Mutating a nanobody against 6-carboxy-5,6,7,8-tetrahydropterin synthase

The target is a bacterial 6-carboxy-5,6,7,8-tetrahydropterin synthase: MILVRKYSFQAARKLTKIAPDHICANLHGHTFHITIRIEGPINKKNDFVMDFYDIDKIFNKSVFNLLDHKYLNDIKGLESPTTENLAKWIWNKLVKKLPILKEVNVFENDVYGCVYKGD

The starting nanobody, numbered sequentially along its chain, is: QVQLQESGGGLVQPGGSLRLSCAASGSTSDVIWMGWYRQPPGKQREWVATIWTKGNIHYADSVKGRFAISRDNAKNTVYLQMNDLKPEDTAVYYCNANELDGESWGQGTQVTVSS

Computed backbone of the complex, before any changes:
């Protein structure tokens, strides 16, 4: 069974490894849409794969509280805060506390995003 | 702090079984799960199994159907029953207690699967 949980947060960033005249080279705000996918069996005693409140506690502590309303470029590991690097950073923050994590999706809008499944 | 002590490791032939124990003791804990990791020779530590405080159980794909994690709340002890052991299961096995803000590790117990 795969559980899907969606989150969002707002943060500022600029992309530092692109042409200086590119619009994303300037400081800009974003709403980032995060989806995580978790895979496991249904527990016969409680009929859950995992309690969503426990997932939410882990995400809030490990990701949301560190990123929301922050300037991403000041965060260790996000000095170049591309969607790809953000997805990897979020994965690395979650996977130790959530070993059944299978996928992290990061979307910057309804159209563009990336999917990271770990290495 | 949670203190963890593993036991039950040893030498076993392929196809054999072992049961590891992890006794938990200590004061305050906001432990969200307990589980097992292993470190094969010359490789990185890898996740094996987790039992959540709410009773949900998860396994790594490499051990599903062969290993069983369980907990005895009266003894504050987590067990790993390892069946149908293979040479690739040879590793130091570590008990882990995971919290929102940190984690505790045991010292490890050696499991060697050799003919």
């Amino acid at each position: 069974m795969i559980l899907v949980r969606k989150y969002s947060f707002q943060a500022a960033r600029k992309l530092t490894k692109i042409a200086p005249d590119h619009i994303c080279a300037n400081l800009h705000g974003h709403t980032f849409h995060i989806t995580i996918r978790i895979e496991g069996p249904i527990n016969k005693k409680n009929d859950f794969v995992m309690d969503f409140y426990d997932i939410d506690k882990i995400f809030n502590k490990s990701v949301f509280n560190l990123l929301d309303h922050k300037y991403l470029n000041d965060i260790k590991g996000l000095e170049s805060p591309t969607t790809e690097n953000l997805a990897k950073w979020i994965w690395n923050k979650l996977v130790k506390k959530l070993p059944i994590l299978k996928e992290v999706n990061v979307f910057e809008n309804d159209v563009y995003g990336c999917v990271y499944k770990g290495d | 702090q949670v203190q963890l002590q593993e036991s039950g490791g040893g030498l076993v032939q392929p196809g054999g079984s072992l049961r590891l124990s992890c006794a938990a003791s200590g004061s305050t804990s906001d432990v969200i799960w307990m589980g097992w990791y292993r470190q094969p020779p010359g490789k990185q530590r890898e996740w094996v199994a987790t039992i959540w405080t709410k009773g949900n159980i998860h396994y790594a794909d490499s051990v599903k159907g062969r290993f069983a994690i369980s907990r005895d709340n009266a003894k504050n002890t987590v067990y790993l029953q390892m069946n149908d052991l293979k040479p690739e299961d040879t590793a130091v096995y570590y008990c882990n207690a995971n919290e929102l803000d940190g984690e505790s590790w045991g010292q490890g117990t050696q499991v060697t699967v050799s003919s």

All structures and binding effects described here are computed, not measured.

The first design carries G55R in CDR2 and E99D in CDR3, and is expected to hurt binding badly. The original residues hydrogen-bond through their backbones, G55 to target N43 and E99 to target K97. The mutant cannot be placed reliably, so its contacts offer no explanation. The starting sequence remains the incumbent, the best so far and the one we mutate next.

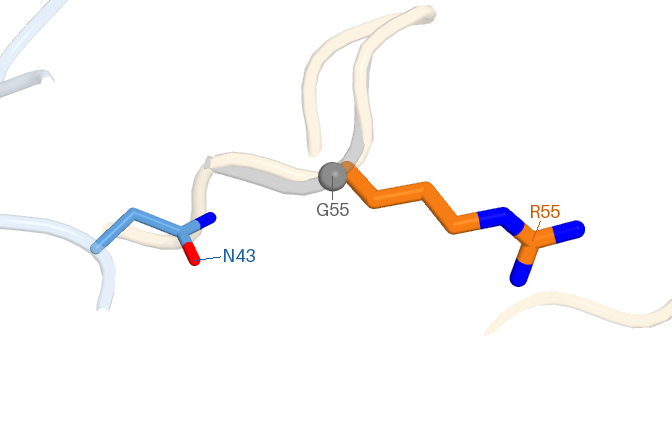
G55R beside target N43, with the old residue in gray, the new one in orange and the target in blue. Each close-up shows one of several predicted models, with close polar atoms joined by dashes; only those that persist from model to model count as bonds in the text.

W33N in CDR1 with L100Y in CDR3 is expected to help, and becomes the incumbent. N33 gives up tryptophan's packing on target P99 but keeps the hydrogen bond to the K97 backbone. Where leucine rested on target K57 and I58, Y100 also reaches D54 and K61 and hydrogen-bonds to D54. A ring with a polar tip plausibly suits this partly greasy, partly charged helix, though either mutation could supply the gain.

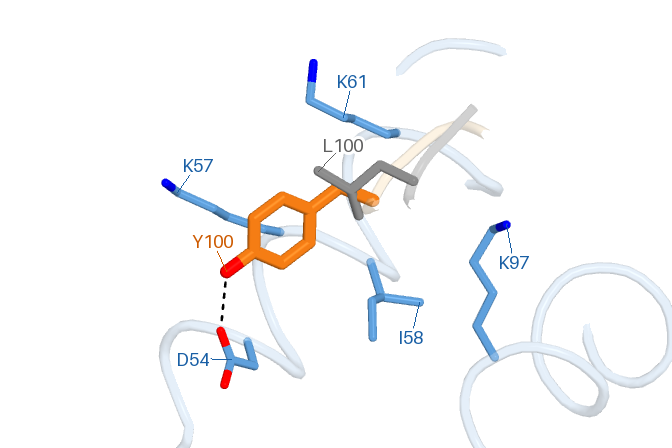
L100Y with target D54, K57, I58 and K61.

Three CDR2 mutations, K54W, G55N and I57T, are expected to hurt considerably. Binder K54 forms salt bridges with target D51 and D54, whereas tryptophan only lies against M50 and D54. N55 loses glycine's backbone bond to target N43, and position 57 grazes target P41 either way. Removing a positive charge beside two carboxylates is a likely cost.

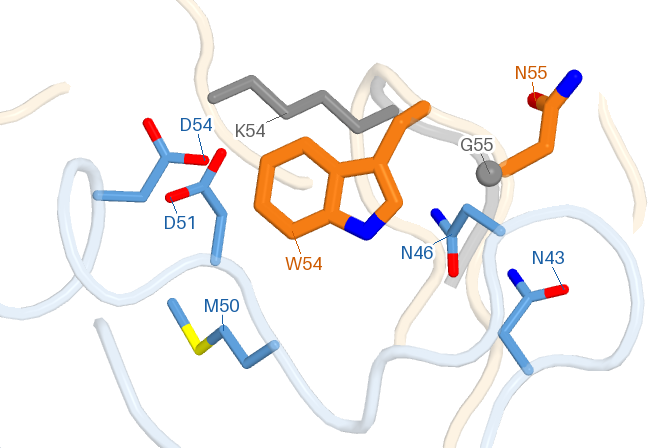
K54W and G55N near target N43, M50, D51 and D54.

N56Y in CDR2 and N98Q in CDR3 are expected to help, and both are kept. N56 hydrogen-bonds to target N46 and the F48 and V49 backbones; Y56 instead packs against target M50 and D54, bonding to D54 and the D51 backbone. Q98 exchanges a bond to the target's K96 backbone for one to K97, and lies along both lysines. The added packing may outweigh the loss of binder K54's salt bridge to target D51.

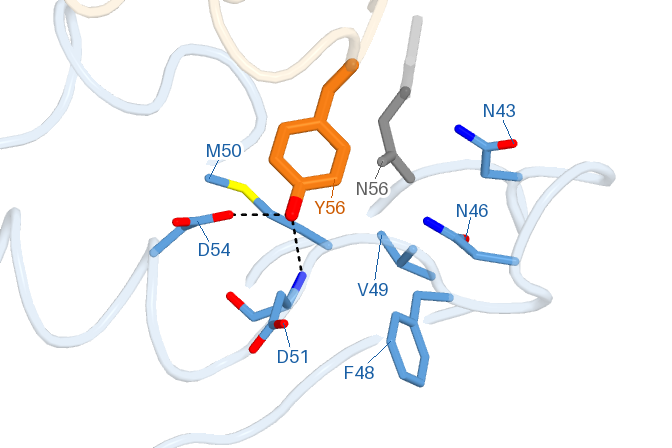
N56Y among target N46, V49, M50, D51 and D54.

With W52V and Y56L in CDR2, the expected harm is large. W52 spans target M50, I58, K97 and L98, while valine finds no lasting contact. L56 rests on target N43 and makes none of tyrosine's hydrogen bonds. Together they appear to leave the hydrophobic surface around target M50 uncovered.

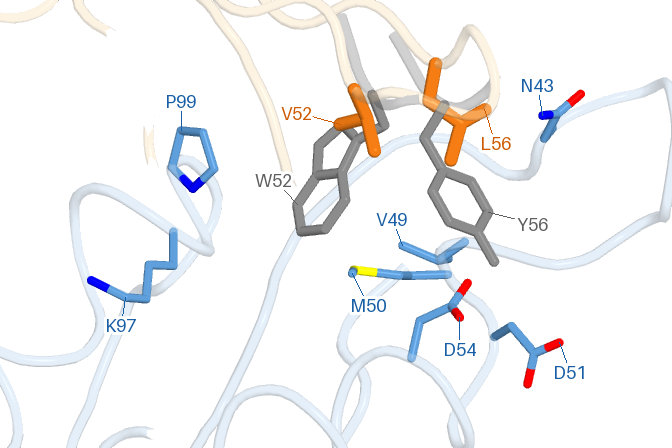
W52V and Y56L with target N43, M50, D54 and K97.

N33G, E99K and Y100H are expected to hurt severely. In the incumbent, N33 and E99 both hydrogen-bond to target K97, while Y100 covers target K57, I58 and K61, its backbone now bonding to S62. The mutant has no dependable modelled position, so repulsion between the new lysine and the target's lysines is only a guess.

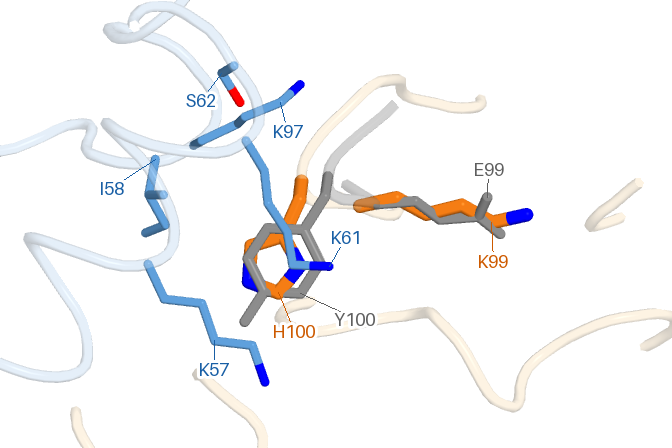
Y100H and E99K laid onto the earlier design's pose, near target K57, I58, K61 and K97.

The combination of W52F, H58Y and E99D is expected to help and takes over as incumbent. F52 retains target M50, K97 and L98, trading I58 for P99. In CDR2, Y58 keeps histidine's contact with target I100 and adds a hydrogen bond to the V49 backbone, perhaps through its longer reach. D99 preserves the backbone bond to target K97. The contacts point to the aromatic changes, but neither is tested alone.

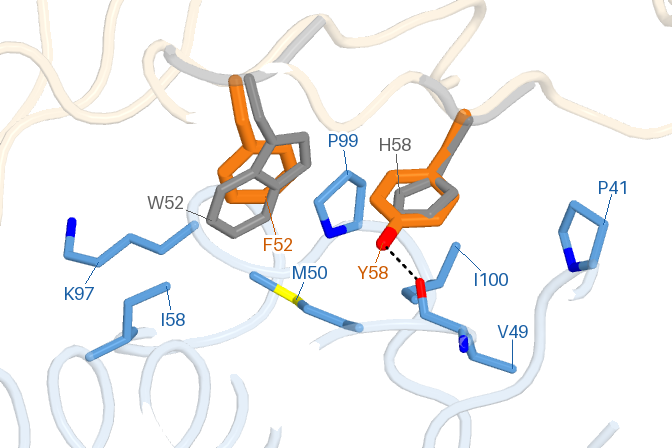
W52F and H58Y against target V49, M50, P99 and I100.

I32F in CDR1, paired with Q98Y, is expected to hurt a great deal. F32 meets target I58 and K97 just as isoleucine does, and Y98 still lies on target K96 and K97 but lacks glutamine's hydrogen bond. Binder N33 and Y37 also lose hold of target K96, suggesting that the extra bulk displaces its neighbours.

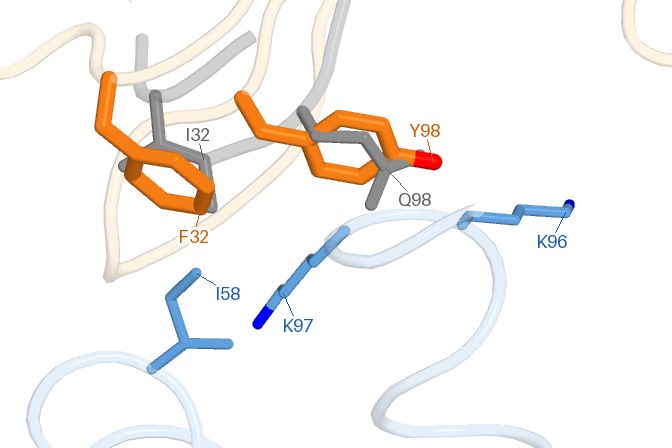
Q98Y and I32F beside target I58, K96 and K97.

Y56N, Y58F and Y100L together are expected to hurt. N56 leaves target M50, D51 and D54 to bond with the V49 backbone, which F58, lacking a hydroxyl, releases. L100 holds target I58 and K61 but not K57. Binder D101 regains a salt bridge to target K61, apparently too little compensation for the lost tyrosine contacts.

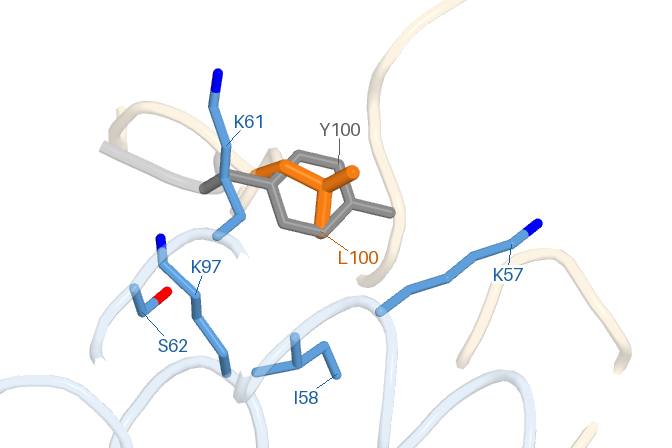
Y100L along target K57, I58, K61 and S62.

D101E and G102F in CDR3 are expected to make little difference, so the incumbent stands. D101 only brushes target K61 and K97, and G102 only K97; both replacements likewise skim K97. These positions seem to sit at the rim, where a larger side chain buys little.

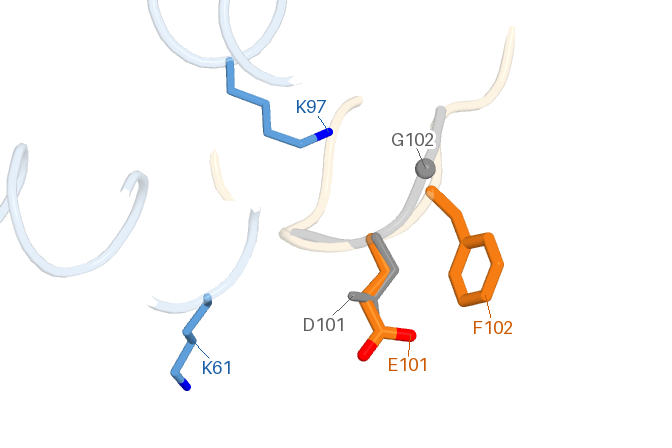
D101E and G102F near target K61 and K97.

Y56R with Y58F is expected neither to help nor to hurt appreciably, and is not adopted. R56 abandons target M50, D51 and D54 but packs against N43 and bonds to the P41 and V49 backbones. F58 loses its bond to target V49 while touching P41, M50 and I100. The pair seems to swap duties, arginine satisfying the backbone and phenylalanine covering the methionine.

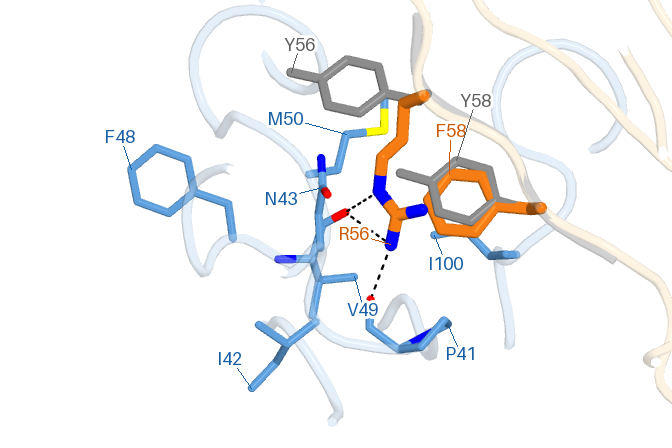
Y56R and Y58F with target P41, N43, V49, M50 and I100.

At the same positions, Y56F and Y58T are expected to hurt sharply. Both new side chains contact only target I100, and the tyrosines' hydrogen bonds to target V49, D51 and D54 disappear. Unlike arginine, phenylalanine has no polar group to offer in exchange, which may explain the difference.

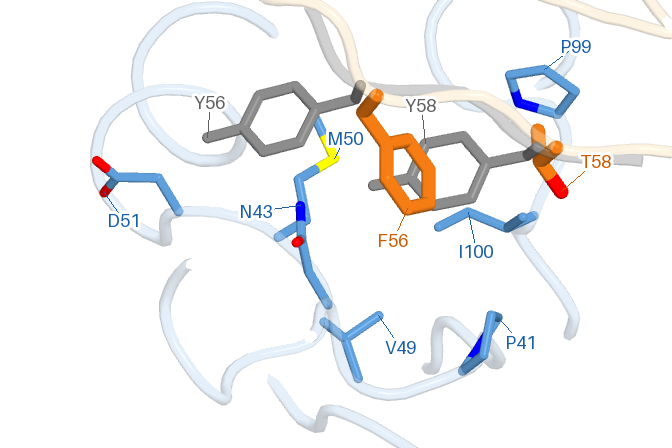
Y56F and Y58T with target V49, M50, D51 and I100.

For I32S with Y56N, heavy harm is expected. I32 packs against target I58 and K97, whereas the small, polar serine makes no stable contact. N56 hardly reaches target M50, and binder F52 slips off target K97 and L98. The likely problem is a broad loss of nonpolar packing.

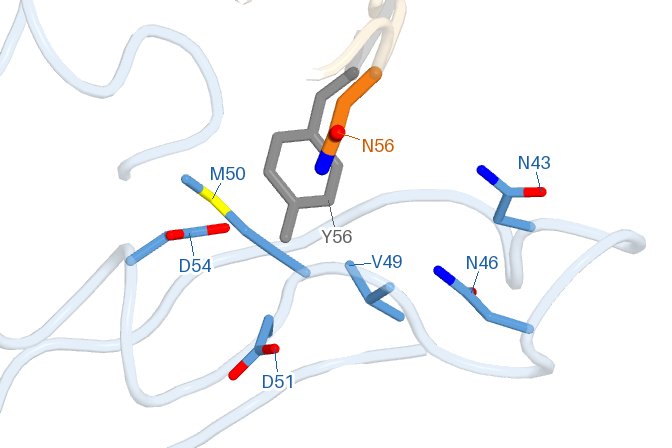
Y56N near target M50, D51 and D54.

Y56G and Y58K are expected to hurt greatly. Glycine surrenders tyrosine's contacts and only grazes target N43. K58 keeps target I100 and moves its hydrogen bond from the V49 backbone to that of P99, but sits close to target K102, where repulsion is plausible. Binder F52 also loses target M50, K97 and L98.

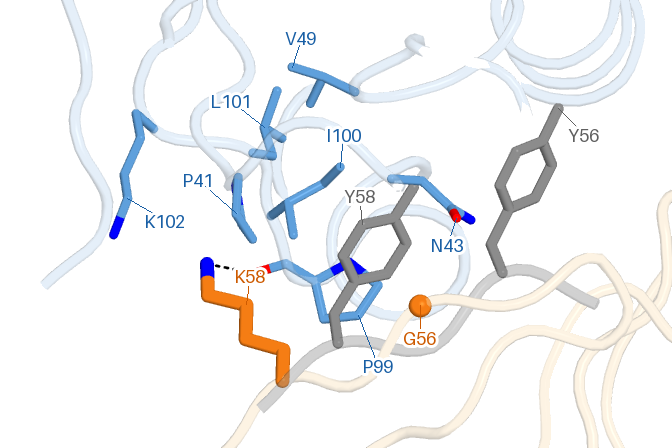
Y58K and Y56G among target N43, V49, P99, I100 and K102.

Introducing N33Y and Y58W is expected to hurt badly. Y33 adds packing on target K96, K97 and P99 but drops the K97 backbone bond. W58 touches target P41 and I100 without bonding to V49. Binder Y37 comes off target K96, and binder W47 and T50 off target P99, as though the larger rings prop the interface open.

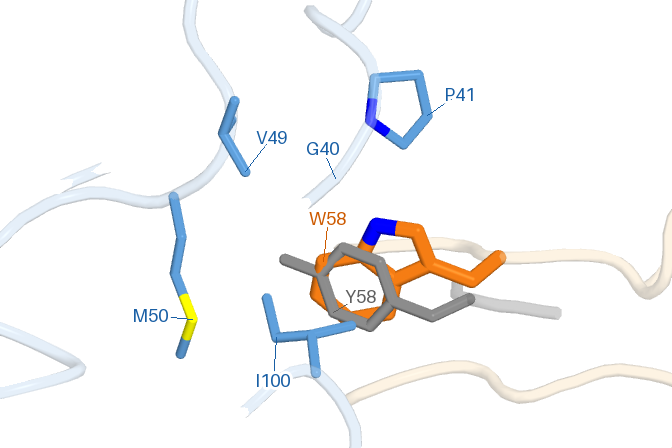
Y58W beside target P41, V49, M50 and I100.

Y56T with Y100W is expected to hurt. Threonine replaces tyrosine's hold on target M50, D51 and D54 with a faint touch on N43. W100 covers the same target K57, I58 and K61, but the backbone bond to S62 goes. The bigger ring seems to add nothing that offsets these losses.

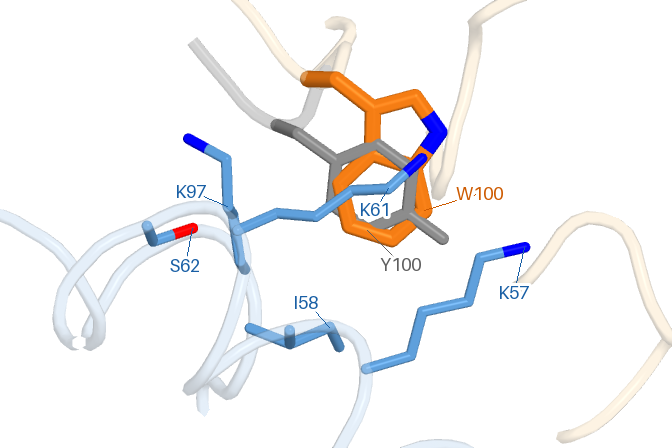
Y100W along target K57, I58, K61 and S62.

Large harm is expected from F52Q, Q98Y and G102D. Q52 keeps target M50 but loses K97, L98 and P99, and Y98 keeps target K96 but loses K97. Position 102 goes from marginal contact to none that lasts. A polar amide at binder 52 probably suits this greasy patch poorly, though the other mutations may share the blame.

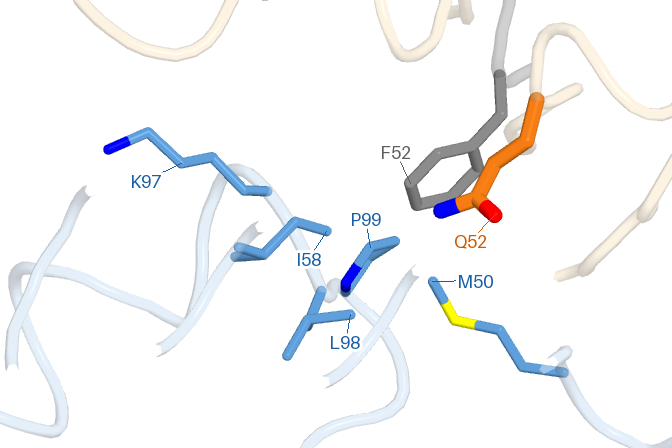
F52Q with target M50, K97, L98 and P99.

Y56F and D99L are expected to hurt. L99 maintains the backbone bond to target K97, so suspicion falls on binder position 56. Without its hydroxyl, the ring loses its bonds to target D51 and D54 and its seat on M50, while binder F52 loses target K97 and L98. The hydroxyl may hold the ring in place.

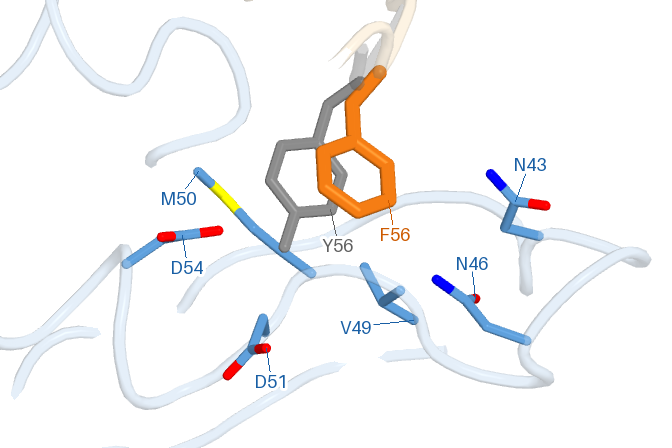
Y56F near target N43, N46, M50, D51 and D54.

The design with Y56W, Y100G and G102I is expected to hurt. W56 packs widely over target N46 and F48 through D51, and still bonds to D54. G100, however, gives up the target's K57, I58 and K61 for a backbone bond to K97, and I102 makes no steady contact. Binder Q98 and D99 lose their bonds to target K97, so the cost probably lies in CDR3.

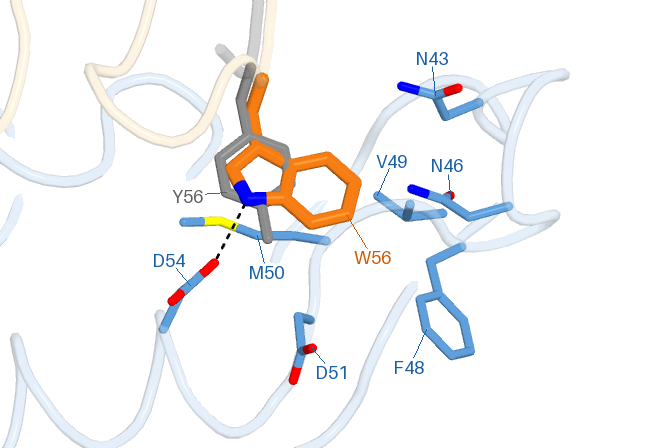
Y56W against target N46, F48, V49, M50, D51 and D54.

The best design overall carries W33N, W52F, N56Y, H58Y, N98Q, E99D and L100Y, and is predicted to bind far better than the start: QVQLQESGGGLVQPGGSLRLSCAASGSTSDVINMGWYRQPPGKQREWVATIFTKGYIYYADSVKGRFAISRDNAKNTVYLQMNDLKPEDTAVYYCNAQDYDGESWGQGTQVTVSS

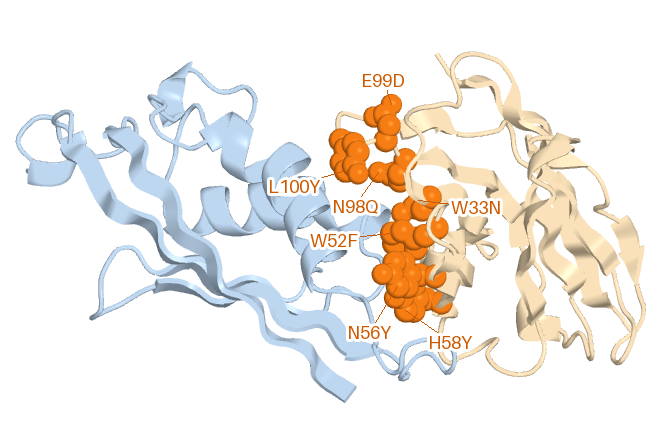
The final complex, with the target pale blue, the binder pale orange and side chains that differ from the start as orange spheres.

The predictions favor a binder that covers the target's hydrophobic M50, L98, P99 and I100 while hydrogen-bonding around them, although mutations always came in groups and individual roles are inferred. In CDR2, that means phenylalanine at 52, tyrosines at 56 and 58, and lysine at 54 facing target D54. Arginine at 56 with phenylalanine at 58 is a comparable alternative. For the target helix bearing K57, I58 and K61, they favor binder Y100, supported by I32. Around target K96 and K97, they prefer modest amides, binder N33 and Q98, with the backbone of binder 99 bonding to K97 and binder E103 forming a salt bridge to K96.

They disfavor designs with small or polar residues at binder 32 and 52, added bulk at 32, 33 and 98, threonine, lysine or tryptophan at 58, or a smaller residue at 100. At binder 56, they argue against side chains that are short or cannot hydrogen-bond, and enlarging 101 and 102 brings no expected gain.